# Engineering an antibody Fv against the RecR Toprim domain

The target was the Toprim domain of recombination protein RecR from Azorhizobium caulinodans.

Target sequence: SVLVVVAEVADLWALERANAINAKYHVLGGVLSPLDGVGPDDLNLTKLVERVGAGGVNEVILALGATVDAQTTAHYVTDLLRETGVKVTRLAHGVP

Starting Fv, numbered sequentially along each chain: VH: EVTLKESGPALVKPTQTLTLTCTFSGFSLSDSKVAVGWIRQPPGKALEWLANIYGSDKKLYNPSLKNRLTISKDTSKNQVVLTMTNMDPVDTATYYCARMSESNTDVWGQGTMVTVSS VL: DIQMTQSPSSLSASVGDRVTITCLASEDIIDYLAWYQQKPGKAPKLLIYAASTLQSGVPSRFSGSGSGTDYTLTISSLQPEDFATYYCQQYLSYPFTFGGGTKVEIK

Predicted starting complex, target first:
């Protein structure tokens, strides 16, 4: 199955409204941001790794946004999931 | 021009509480895109991060200093205050306040030397 | 905590030399790395942030490179004013730890 990772709940709503993807969602609760004091421990990453590691996920789509912080976060999550062997796809544009 | 200046006592006895004030100009901590942090440096040793306070009033502390640190701000006075309890001679250091912006810690105060001894 | 291991701890060099300083993080810090220069009795000065972005006003002979856990500061042609101690710092996850420093001395 496909797991779509978004930064905020509002992004999930935008994707559902577009009726674009028949997928399950994971909400991180933000993106990495030094100026907001948001680091890896502030994001819902432990549960993400657990969900992917439990099996049944064939692809993870990162829909985190186009900002520098969002793209950095996408890179971080890609590296975090590398050991699981799951296919990771990054969207060049985040959720509009 | 952005400037920061540390003020506080130069000498503190063991067990006492240290209070340091950072007075800054050229920016405001009511802005969500800046932060002020405290960093210390024992004589001849490396830098150690202590605490940050953000425009949002979020506060982060070095876990190794446990519950000894408290950071606060007064945006009307352009001040940040650091309180460190139960001072010990190993806490002898130069204490710096610094601004964090998009480029990380980009402007530093001159530092204030704090000696802890009986 | 993310440990930052900086090497060498000191080095001696001549004006005009190419100098490299390395910084190893105990885990991937995804370019959330800064380099600082500190002269005796002075506050640190930011040189490079985001691993490779040169801070405004810093001479172009300074450069940063690397990714993941391995990062390098390079001074392409050492000048008299570059004799100082250099520190790396990760700013991905608190505590925002510094390397132990590299003292660059006159040979």
């Amino acid at each position: 199955s496909v797991l779509v990772v978004v930064a905020e709940v509002a992004d999930l709503w935008a994707l559902e409204r577009a009726n674009a993807i028949n997928a399950k969602y994971h909400v991180l609760g933000g993106v990495l941001s030094p100026l907001d004091g948001v680091g890896p421990d502030d994001l819902n990453l432990t549960k993400l790794v657990e969900r992917v590691g439990a099996g049944g996920v064939n692809e993870v789509i990162l829909a985190l946004g186009a900002t520098v912080d969002a793209q950095t976060t996408a890179h971080y999550v890609t590296d975090l999931l590398r050991e699981t062997g799951v296919k990771v796809t990054r969207l060049a544009h985040g959720v509009p | 021009e952005v400037t920061l200046k540390e003020s506080g006592p130069a000498l503190v006895k063991p067990t006492q509480t240290l209070t340091l004030t950072c007075t800054f100009s050229g920016f405001s901590l009511s802005d969500s895109k800046v932060a002020v942090g405290w960093i210390r440096q024992p004589p001849g040793k490396a830098l150690e991060w202590l605490a940050n306070i953000y425009g949002s009033d979020k506060k982060l502390y070095n876990p190794s200093l446990k519950n000894r640190l408290t950071i606060s701000k007064d945006t009307s006075k352009n001040q940040v205050v650091l309180t460190m309890t139960n001072m010990d001679p190993v806490d002898t250091a130069t204490y710096y306040c610094a601004r964090m912006s998009e480029s990380n810690t980009d402007v530093w105060g001159q530092g204030t030397m704090v000696t802890v001894s009986s | 905590d993310i440990q930052m291991t900086q090497s060498p701890s000191s080095l001696s060099a001549s004006v005009g030399d190419r100098v490299t300083i390395t910084c190893l993080a105990s885990e991937d810090i995804i370019d959330y790395l800064a380099w600082y220069q500190q002269k005796p009795g002075k506050a640190p000065k930011l040189l490079i942030y985001a691993a490779s972005t040169l801070q405004s006003g810093v001479p172009s002979r300074f450069s940063g490179s690397g990714s993941g856990t391995d990062y390098t500061l390079t001074i392409s042609s050492l000048q008299p004013e570059d004799f100082a101690t250099y520190y790396c710092q990760q700013y991905l996850s608190y505590p925002f730890t510094f390397g132990g420093g590299t003292k660059v001395e006159i040979k």

All structures and effects on binding described here came from computation, not from experiment.

## The light-chain loops

Trial 1 changed light-chain Leu92 to Phe and Tyr94 to Phe. Leu92 had rested against target Leu32 and Pro40, while Tyr94 had no stable partner. The modelled interaction was about as strong as before, so the starting design remained the template, the best design so far and the basis for the next trial. Phe92 kept both contacts and also reached target Tyr76, but the extra packing brought no clear benefit.

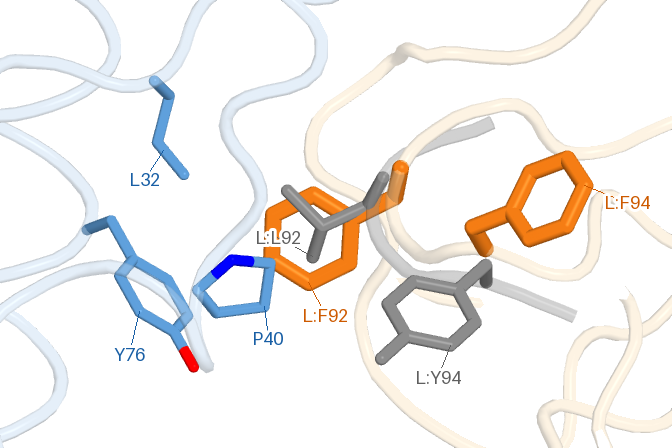
Light-chain Leu92 to Phe and Tyr94 to Phe, with old side chains gray, new ones orange, and target Leu32, Pro40 and Tyr76 blue. In every panel, a dashed line is a polar contact in that particular model; some don't hold up in repeat predictions, and the text doesn't count them.

Trial 2 tested light-chain Tyr94 to Phe alone, removing the hydroxyl from a ring with no lasting target contact. Predicted binding hardly moved, and the template was kept. Phe94 found no partner either, suggesting that the hydroxyl mattered little.

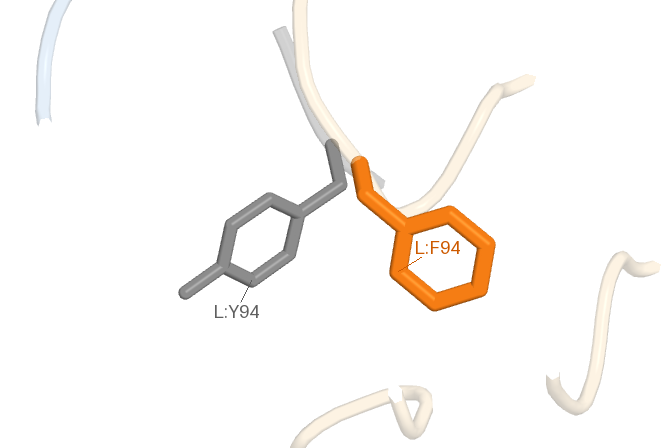
Light-chain Tyr94 to Phe, with no target residue near enough to draw.

In trial 3, light-chain Tyr32, which lay against target Pro34 and Thr72, became Met. The modelled interaction held level, and the mutation was not adopted. Met32 retained Pro34 but lost Thr72. A flexible hydrophobic side chain apparently could stand in for the ring, although new contacts from heavy-chain Lys33 to target Leu35 and Asp36 may have compensated.

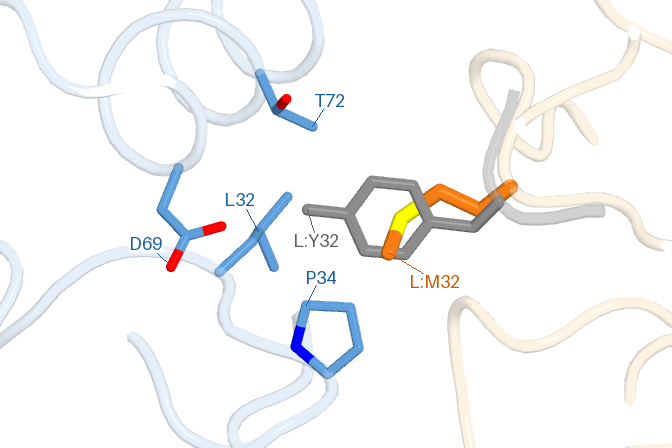
Light-chain Tyr32 to Met beside target Leu32, Pro34, Asp69 and Thr72.

Trial 4 combined light-chain Asp28 to His with Tyr32 to Thr. Asp28 had sat near the like charge of target Asp79, and Tyr32 had covered target Pro34 and Thr72. The modelled interaction became far weaker, and both mutations were dropped. No reliable pose emerged. Threonine may have been too short to cover the proline, but its effect could not be separated from that of His28.

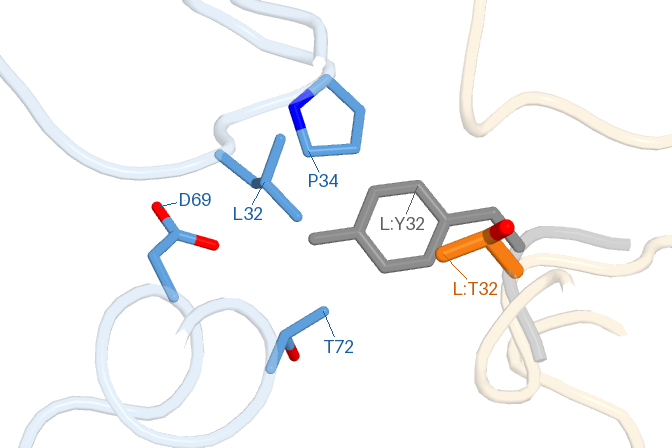
Light-chain Tyr32 to Thr with target Leu32, Pro34, Asp69 and Thr72.

Trial 5 changed heavy-chain Met100 to Ile, along with light-chain Asp28 to Val, Tyr32 to Gln and Tyr91 to Ile. Met100 had grazed target Pro34 and Leu35, Asp28 had neighboured target Asp79, and both tyrosines had contacted Pro34. Predicted binding fell sharply, leaving the template unchanged. The Fv could not be placed with confidence. Removing both rings from the proline was a plausible cause, though no single mutation could be blamed.

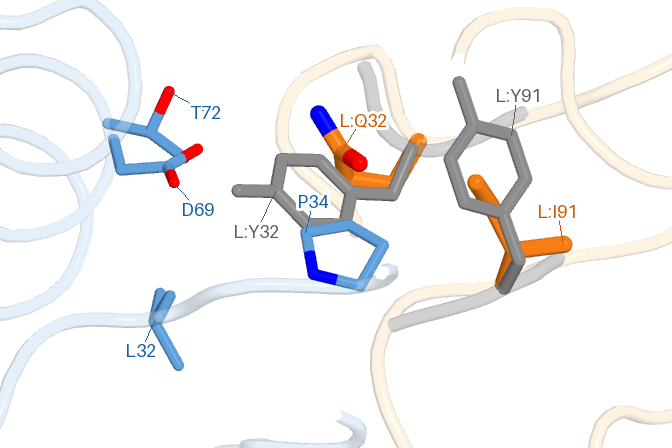
Light-chain Tyr32 to Gln and Tyr91 to Ile with target Leu32, Pro34, Asp69 and Thr72.

Trial 6 isolated light-chain Tyr91 to Ile, replacing one of the rings against target Pro34. This alone made the modelled interaction much weaker, and it was rejected. The pose was again uncertain. Isoleucine is hydrophobic but branches close to the backbone, so it may have lacked the reach or shape to meet the proline.

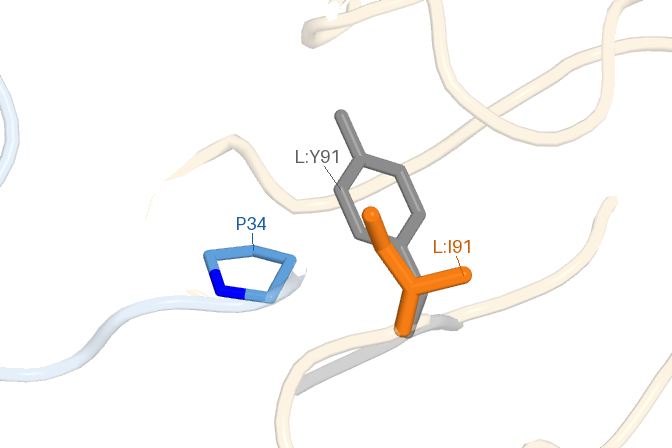
Light-chain Tyr91 to Ile beside target Pro34.

## Around target Asp36, Gly37 and Asp42

Trial 7 joined heavy-chain Leu60 to Arg with light-chain Leu92 to Phe, Tyr94 to Phe and Phe96 to Trp. Leu60 had only brushed target Gly37, Leu92 had touched target Leu32 and Pro40, and the other two lacked stable contacts. The modelled interaction grew slightly stronger, and this design became the template.

Arg60 formed a hydrogen bond to the target Gly37 backbone and a salt bridge with target Asp42, which heavy-chain Lys58 gave up. Phe92 added target Tyr76, Phe94 met Gly37, and Trp96 met Pro34. Since the two phenylalanines had been neutral in trial 1, the gain probably required Arg60, Trp96 or both.

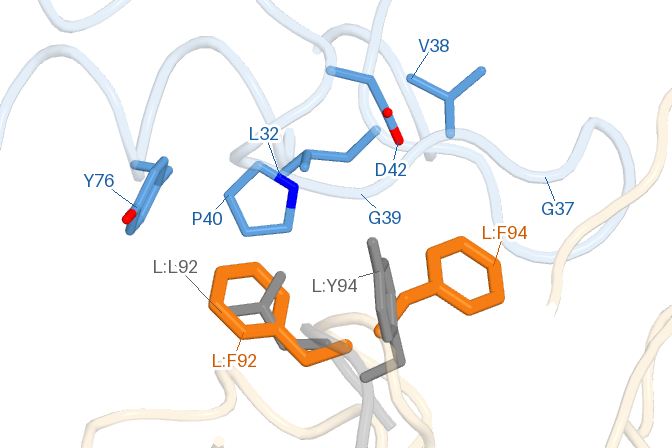
Light-chain Leu92 to Phe and Tyr94 to Phe among target residues including Leu32, Gly37, Pro40, Asp42 and Tyr76.

Trial 8 changed heavy-chain Gly55, which made no persistent target contact, to Thr. Predicted binding strengthened clearly, and Thr55 was carried forward. It made no steady contact either, so contacts did not explain the gain. Replacing a flexible glycine may have steadied the loop carrying heavy-chain Tyr54 and Lys58.

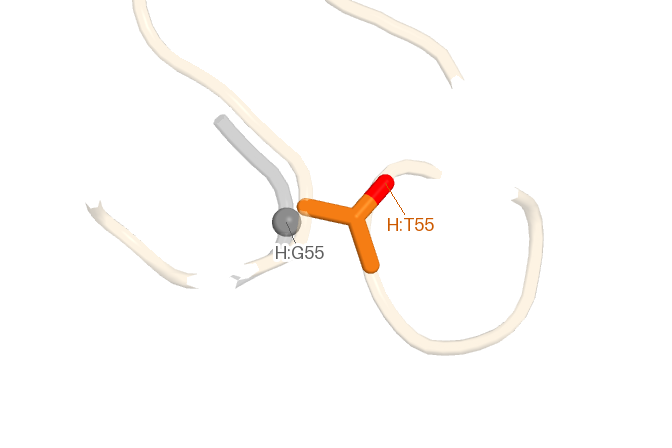
Heavy-chain Gly55 to Thr, with no target residue close enough to show.

In trial 9, heavy-chain Lys33 became Arg. The lysine had leaned on target Leu35 and paired with target Asp36. The modelled interaction was essentially unchanged, so Lys33 stayed. Arg33 preserved both contacts and added a hydrogen bond to target Ser33 and a salt bridge with target Asp69. The cost of stripping water from these polar groups may have offset the new bonds.

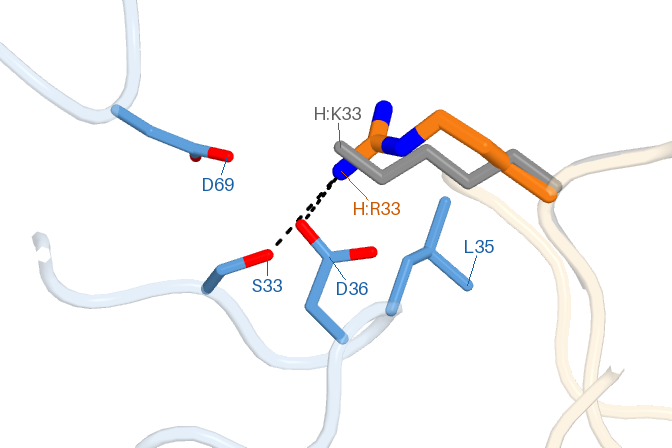
Heavy-chain Lys33 to Arg with target Ser33, Leu35, Asp36 and Asp69.

Trial 10 changed light-chain Phe94, whose ring lay on target Gly37, to Ser. A slightly weaker modelled interaction followed, and the template kept Phe94. Ser94 made no stable contact, and heavy-chain Lys58 traded its hydrogen bond to the target Gly37 backbone for one to that of Asp36. Glycine leaves its backbone exposed, and a broad ring probably covered it better than a small polar group.

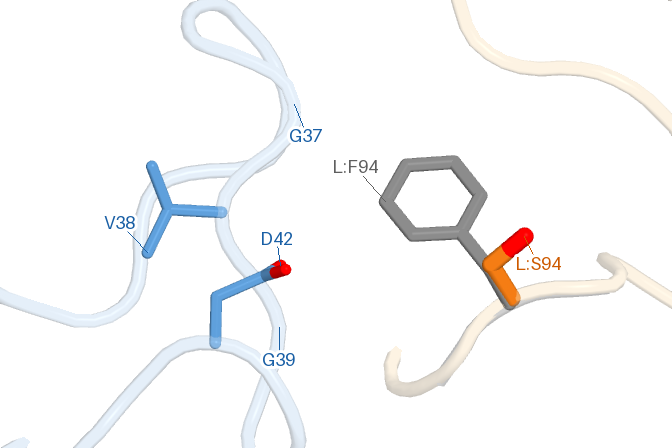
Light-chain Phe94 to Ser near target Gly37, Val38, Gly39 and Asp42.

## CDR-H3 and CDR-L1

Trial 11 changed heavy-chain Met100, then in marginal contact with target Leu35, to Leu. The modelled interaction strengthened a little, and Leu100 entered the template. It too only skimmed Leu35, while light-chain Ile30 gained contact with target Thr72. The less flexible leucine may have helped settle the surrounding loops.

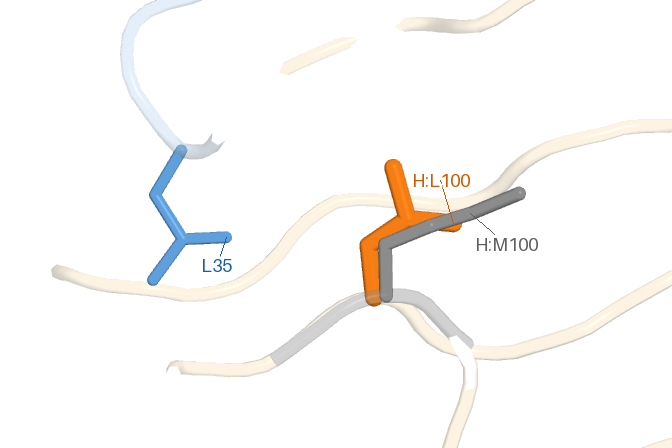
Heavy-chain Met100 to Leu beside target Leu35.

Trial 12 paired heavy-chain Asn104 to Gly with light-chain Asp31 to Gly. Neither original residue had a steady partner on the target. Predicted binding became slightly stronger, and both mutations were retained. The glycines made no lasting contacts, and light-chain Ile30 lost target Thr72, so the contacts offered no explanation. Added backbone freedom or less negative charge near an acidic surface might have contributed.

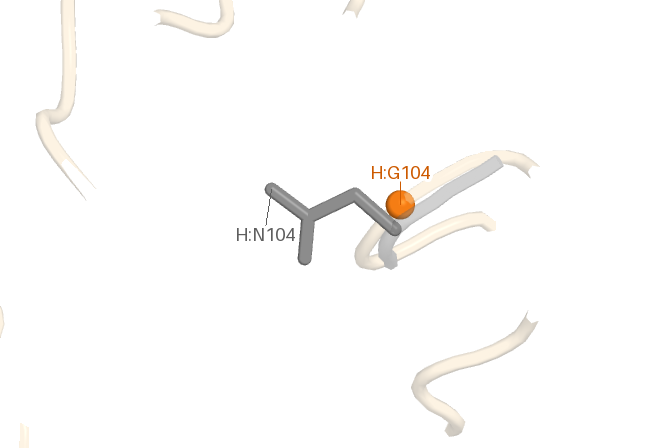
Heavy-chain Asn104 to Gly, with no target residue within drawing range.

## CDR-H2 and the neighbouring loops

Trial 13 changed heavy-chain Lys58 to Ala and Arg60 to Phe, plus light-chain Ile30 to Phe and Phe92 to Leu. Lys58 had hydrogen-bonded to the target backbone at Asp36 and Gly37, and Arg60 had engaged Gly37 and Asp42. Ile30 and Phe92 had shared target Tyr76, with Phe92 also covering Leu32 and Pro40. The modelled interaction weakened drastically, and the set was discarded. No dependable pose remained to inspect. Losing both positive hydrogen-bond donors beside an acidic segment was a likely cause, although crowding by Phe30 was also possible.

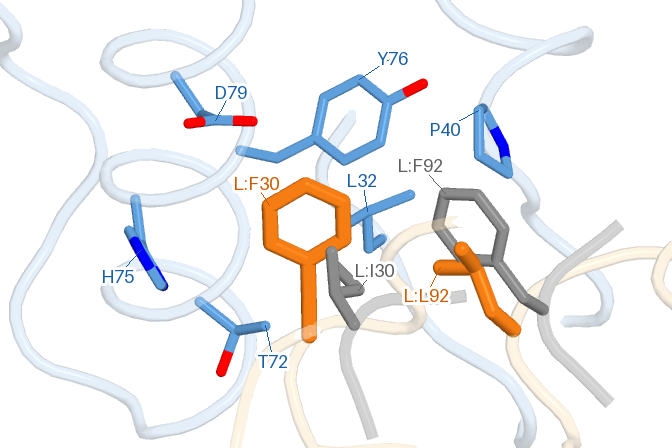
Light-chain Phe92 to Leu and Ile30 to Phe with target Leu32, Pro40, Thr72, His75, Tyr76 and Asp79.

In trial 14, heavy-chain Tyr54, which spanned target Leu35, Asp36 and Gly37, became Gln. The modelled interaction got weaker, so Tyr54 stayed. Gln54 hydrogen-bonded to Asp36, but the pose shifted and heavy-chain Lys58 lost its bonds to the target backbone. New hydrogen bonds here and elsewhere apparently could not replace the ring's broad packing.

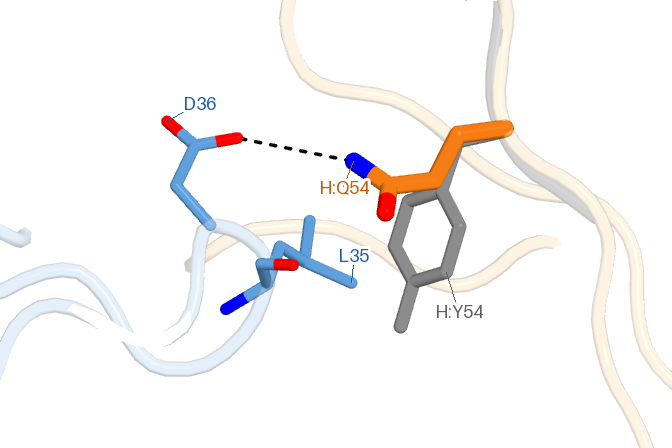
Heavy-chain Tyr54 to Gln near target Leu35 and Asp36, with the old binder laid onto the new pose.

Trial 15 combined heavy-chain Ser101 to Lys with light-chain Tyr91 to Met. Ser101 had scarcely reached target Leu35, whereas Tyr91 had pressed on target Pro34. There was no appreciable change in predicted binding, and the template stood. Lys101 remained peripheral, and Met91 preserved the proline contact. Set against trial 6, this suggested that a long, unbranched side chain could fit where isoleucine could not.

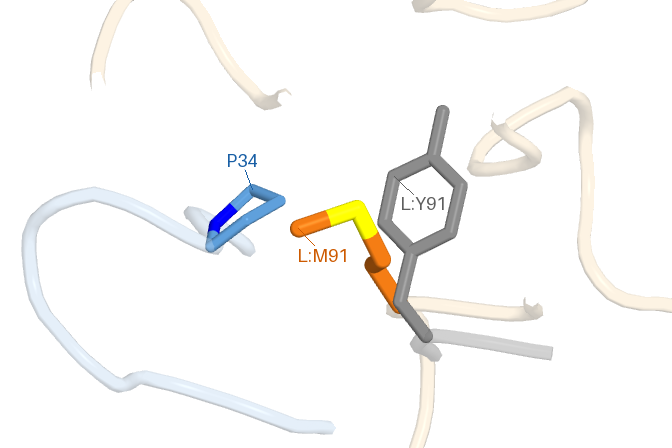
Light-chain Tyr91 to Met beside target Pro34.

Trial 16 changed heavy-chain Arg60, partner to the target Gly37 backbone and Asp42, to Lys. The modelled interaction kept about the same strength, and Arg60 remained. Lys60 held the salt bridge but lost the backbone hydrogen bond, which therefore seemed dispensable.

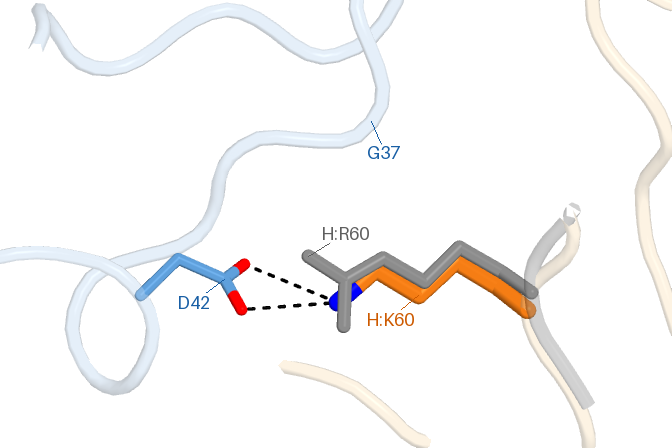
Heavy-chain Arg60 to Lys with target Gly37 and Asp42.

Trial 17 changed heavy-chain Arg60 to Gln, placing a neutral side chain beside the same target residues. Predicted binding was again similar, and the template did not change. Gln60 kept the hydrogen bond to target Gly37 without the salt bridge. Either polar contact appeared sufficient here.

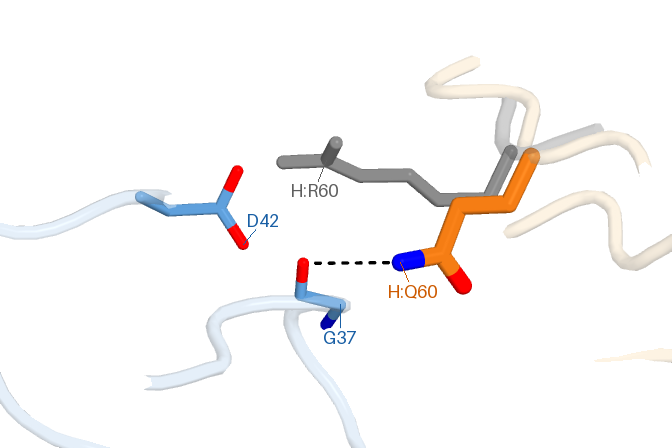
Heavy-chain Arg60 to Gln with target Gly37 and Asp42.

Trial 18 changed heavy-chain Tyr54, the ring across target Leu35, Asp36 and Gly37, to Met. The result was a far weaker modelled interaction, and the mutation was rejected. Met54 touched only Leu35, the pose moved, and heavy-chain Lys58 again lost its bonds to the target backbone. With both a polar and a hydrophobic replacement faring worse, tyrosine's flat shape was probably what held this region in register.

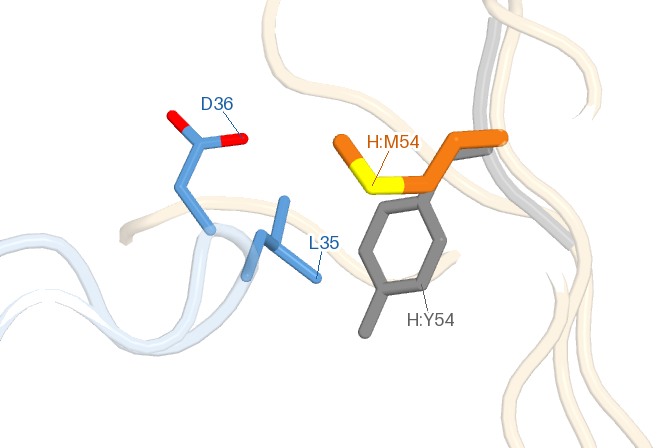
Heavy-chain Tyr54 to Met near target Leu35 and Asp36, with the old binder laid onto the new pose.

## The whole interface

The best design was the template from trial 12, with a far stronger modelled interaction than the start and a confidently predicted interface. It carried heavy-chain Thr55, Arg60, Leu100 and Gly104, and light-chain Gly31, Phe92, Phe94 and Trp96.

Final Fv: VH: EVTLKESGPALVKPTQTLTLTCTFSGFSLSDSKVAVGWIRQPPGKALEWLANIYTSDKKRYNPSLKNRLTISKDTSKNQVVLTMTNMDPVDTATYYCARLSESGTDVWGQGTMVTVSS VL: DIQMTQSPSSLSASVGDRVTITCLASEDIIGYLAWYQQKPGKAPKLLIYAASTLQSGVPSRFSGSGSGTDYTLTISSLQPEDFATYYCQQYFSFPWTFGGGTKVEIK

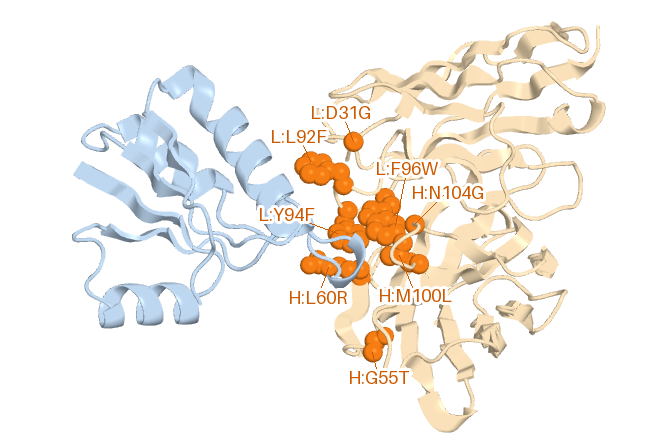
The final complex, with the target pale blue, the binder pale orange and side chains that differ from the start as orange spheres.

The predictions favored broad packing over the target segment from Pro34 to Gly37. Heavy-chain Tyr54 lay across Leu35, Asp36 and Gly37, light-chain Phe94 covered Gly37, and light-chain Tyr32 and Tyr91 met Pro34, where methionine was a tolerated substitute for either. Light-chain Phe92 extended the packing to target Leu32, Pro40 and Tyr76, though it showed no independent benefit.

Beside this patch, the favored designs offered hydrogen-bond donors to the target's backbone and acidic side chains: Lys or Arg at heavy-chain position 33, Lys at 58, and Arg, Lys or Gln at 60. Positions with little direct contact also mattered, with the predictions preferring heavy-chain Thr55 and, slightly, Leu100 and the pair of new glycines.

The changes to avoid, according to the predictions, were losing the ring at heavy-chain position 54, placing isoleucine at light-chain position 91 and, less seriously, shrinking light-chain Phe94 to serine. Smaller polar residues at light-chain position 32 and joint removal of heavy-chain Lys58 and Arg60 were also suspect, although both were tested only alongside other mutations.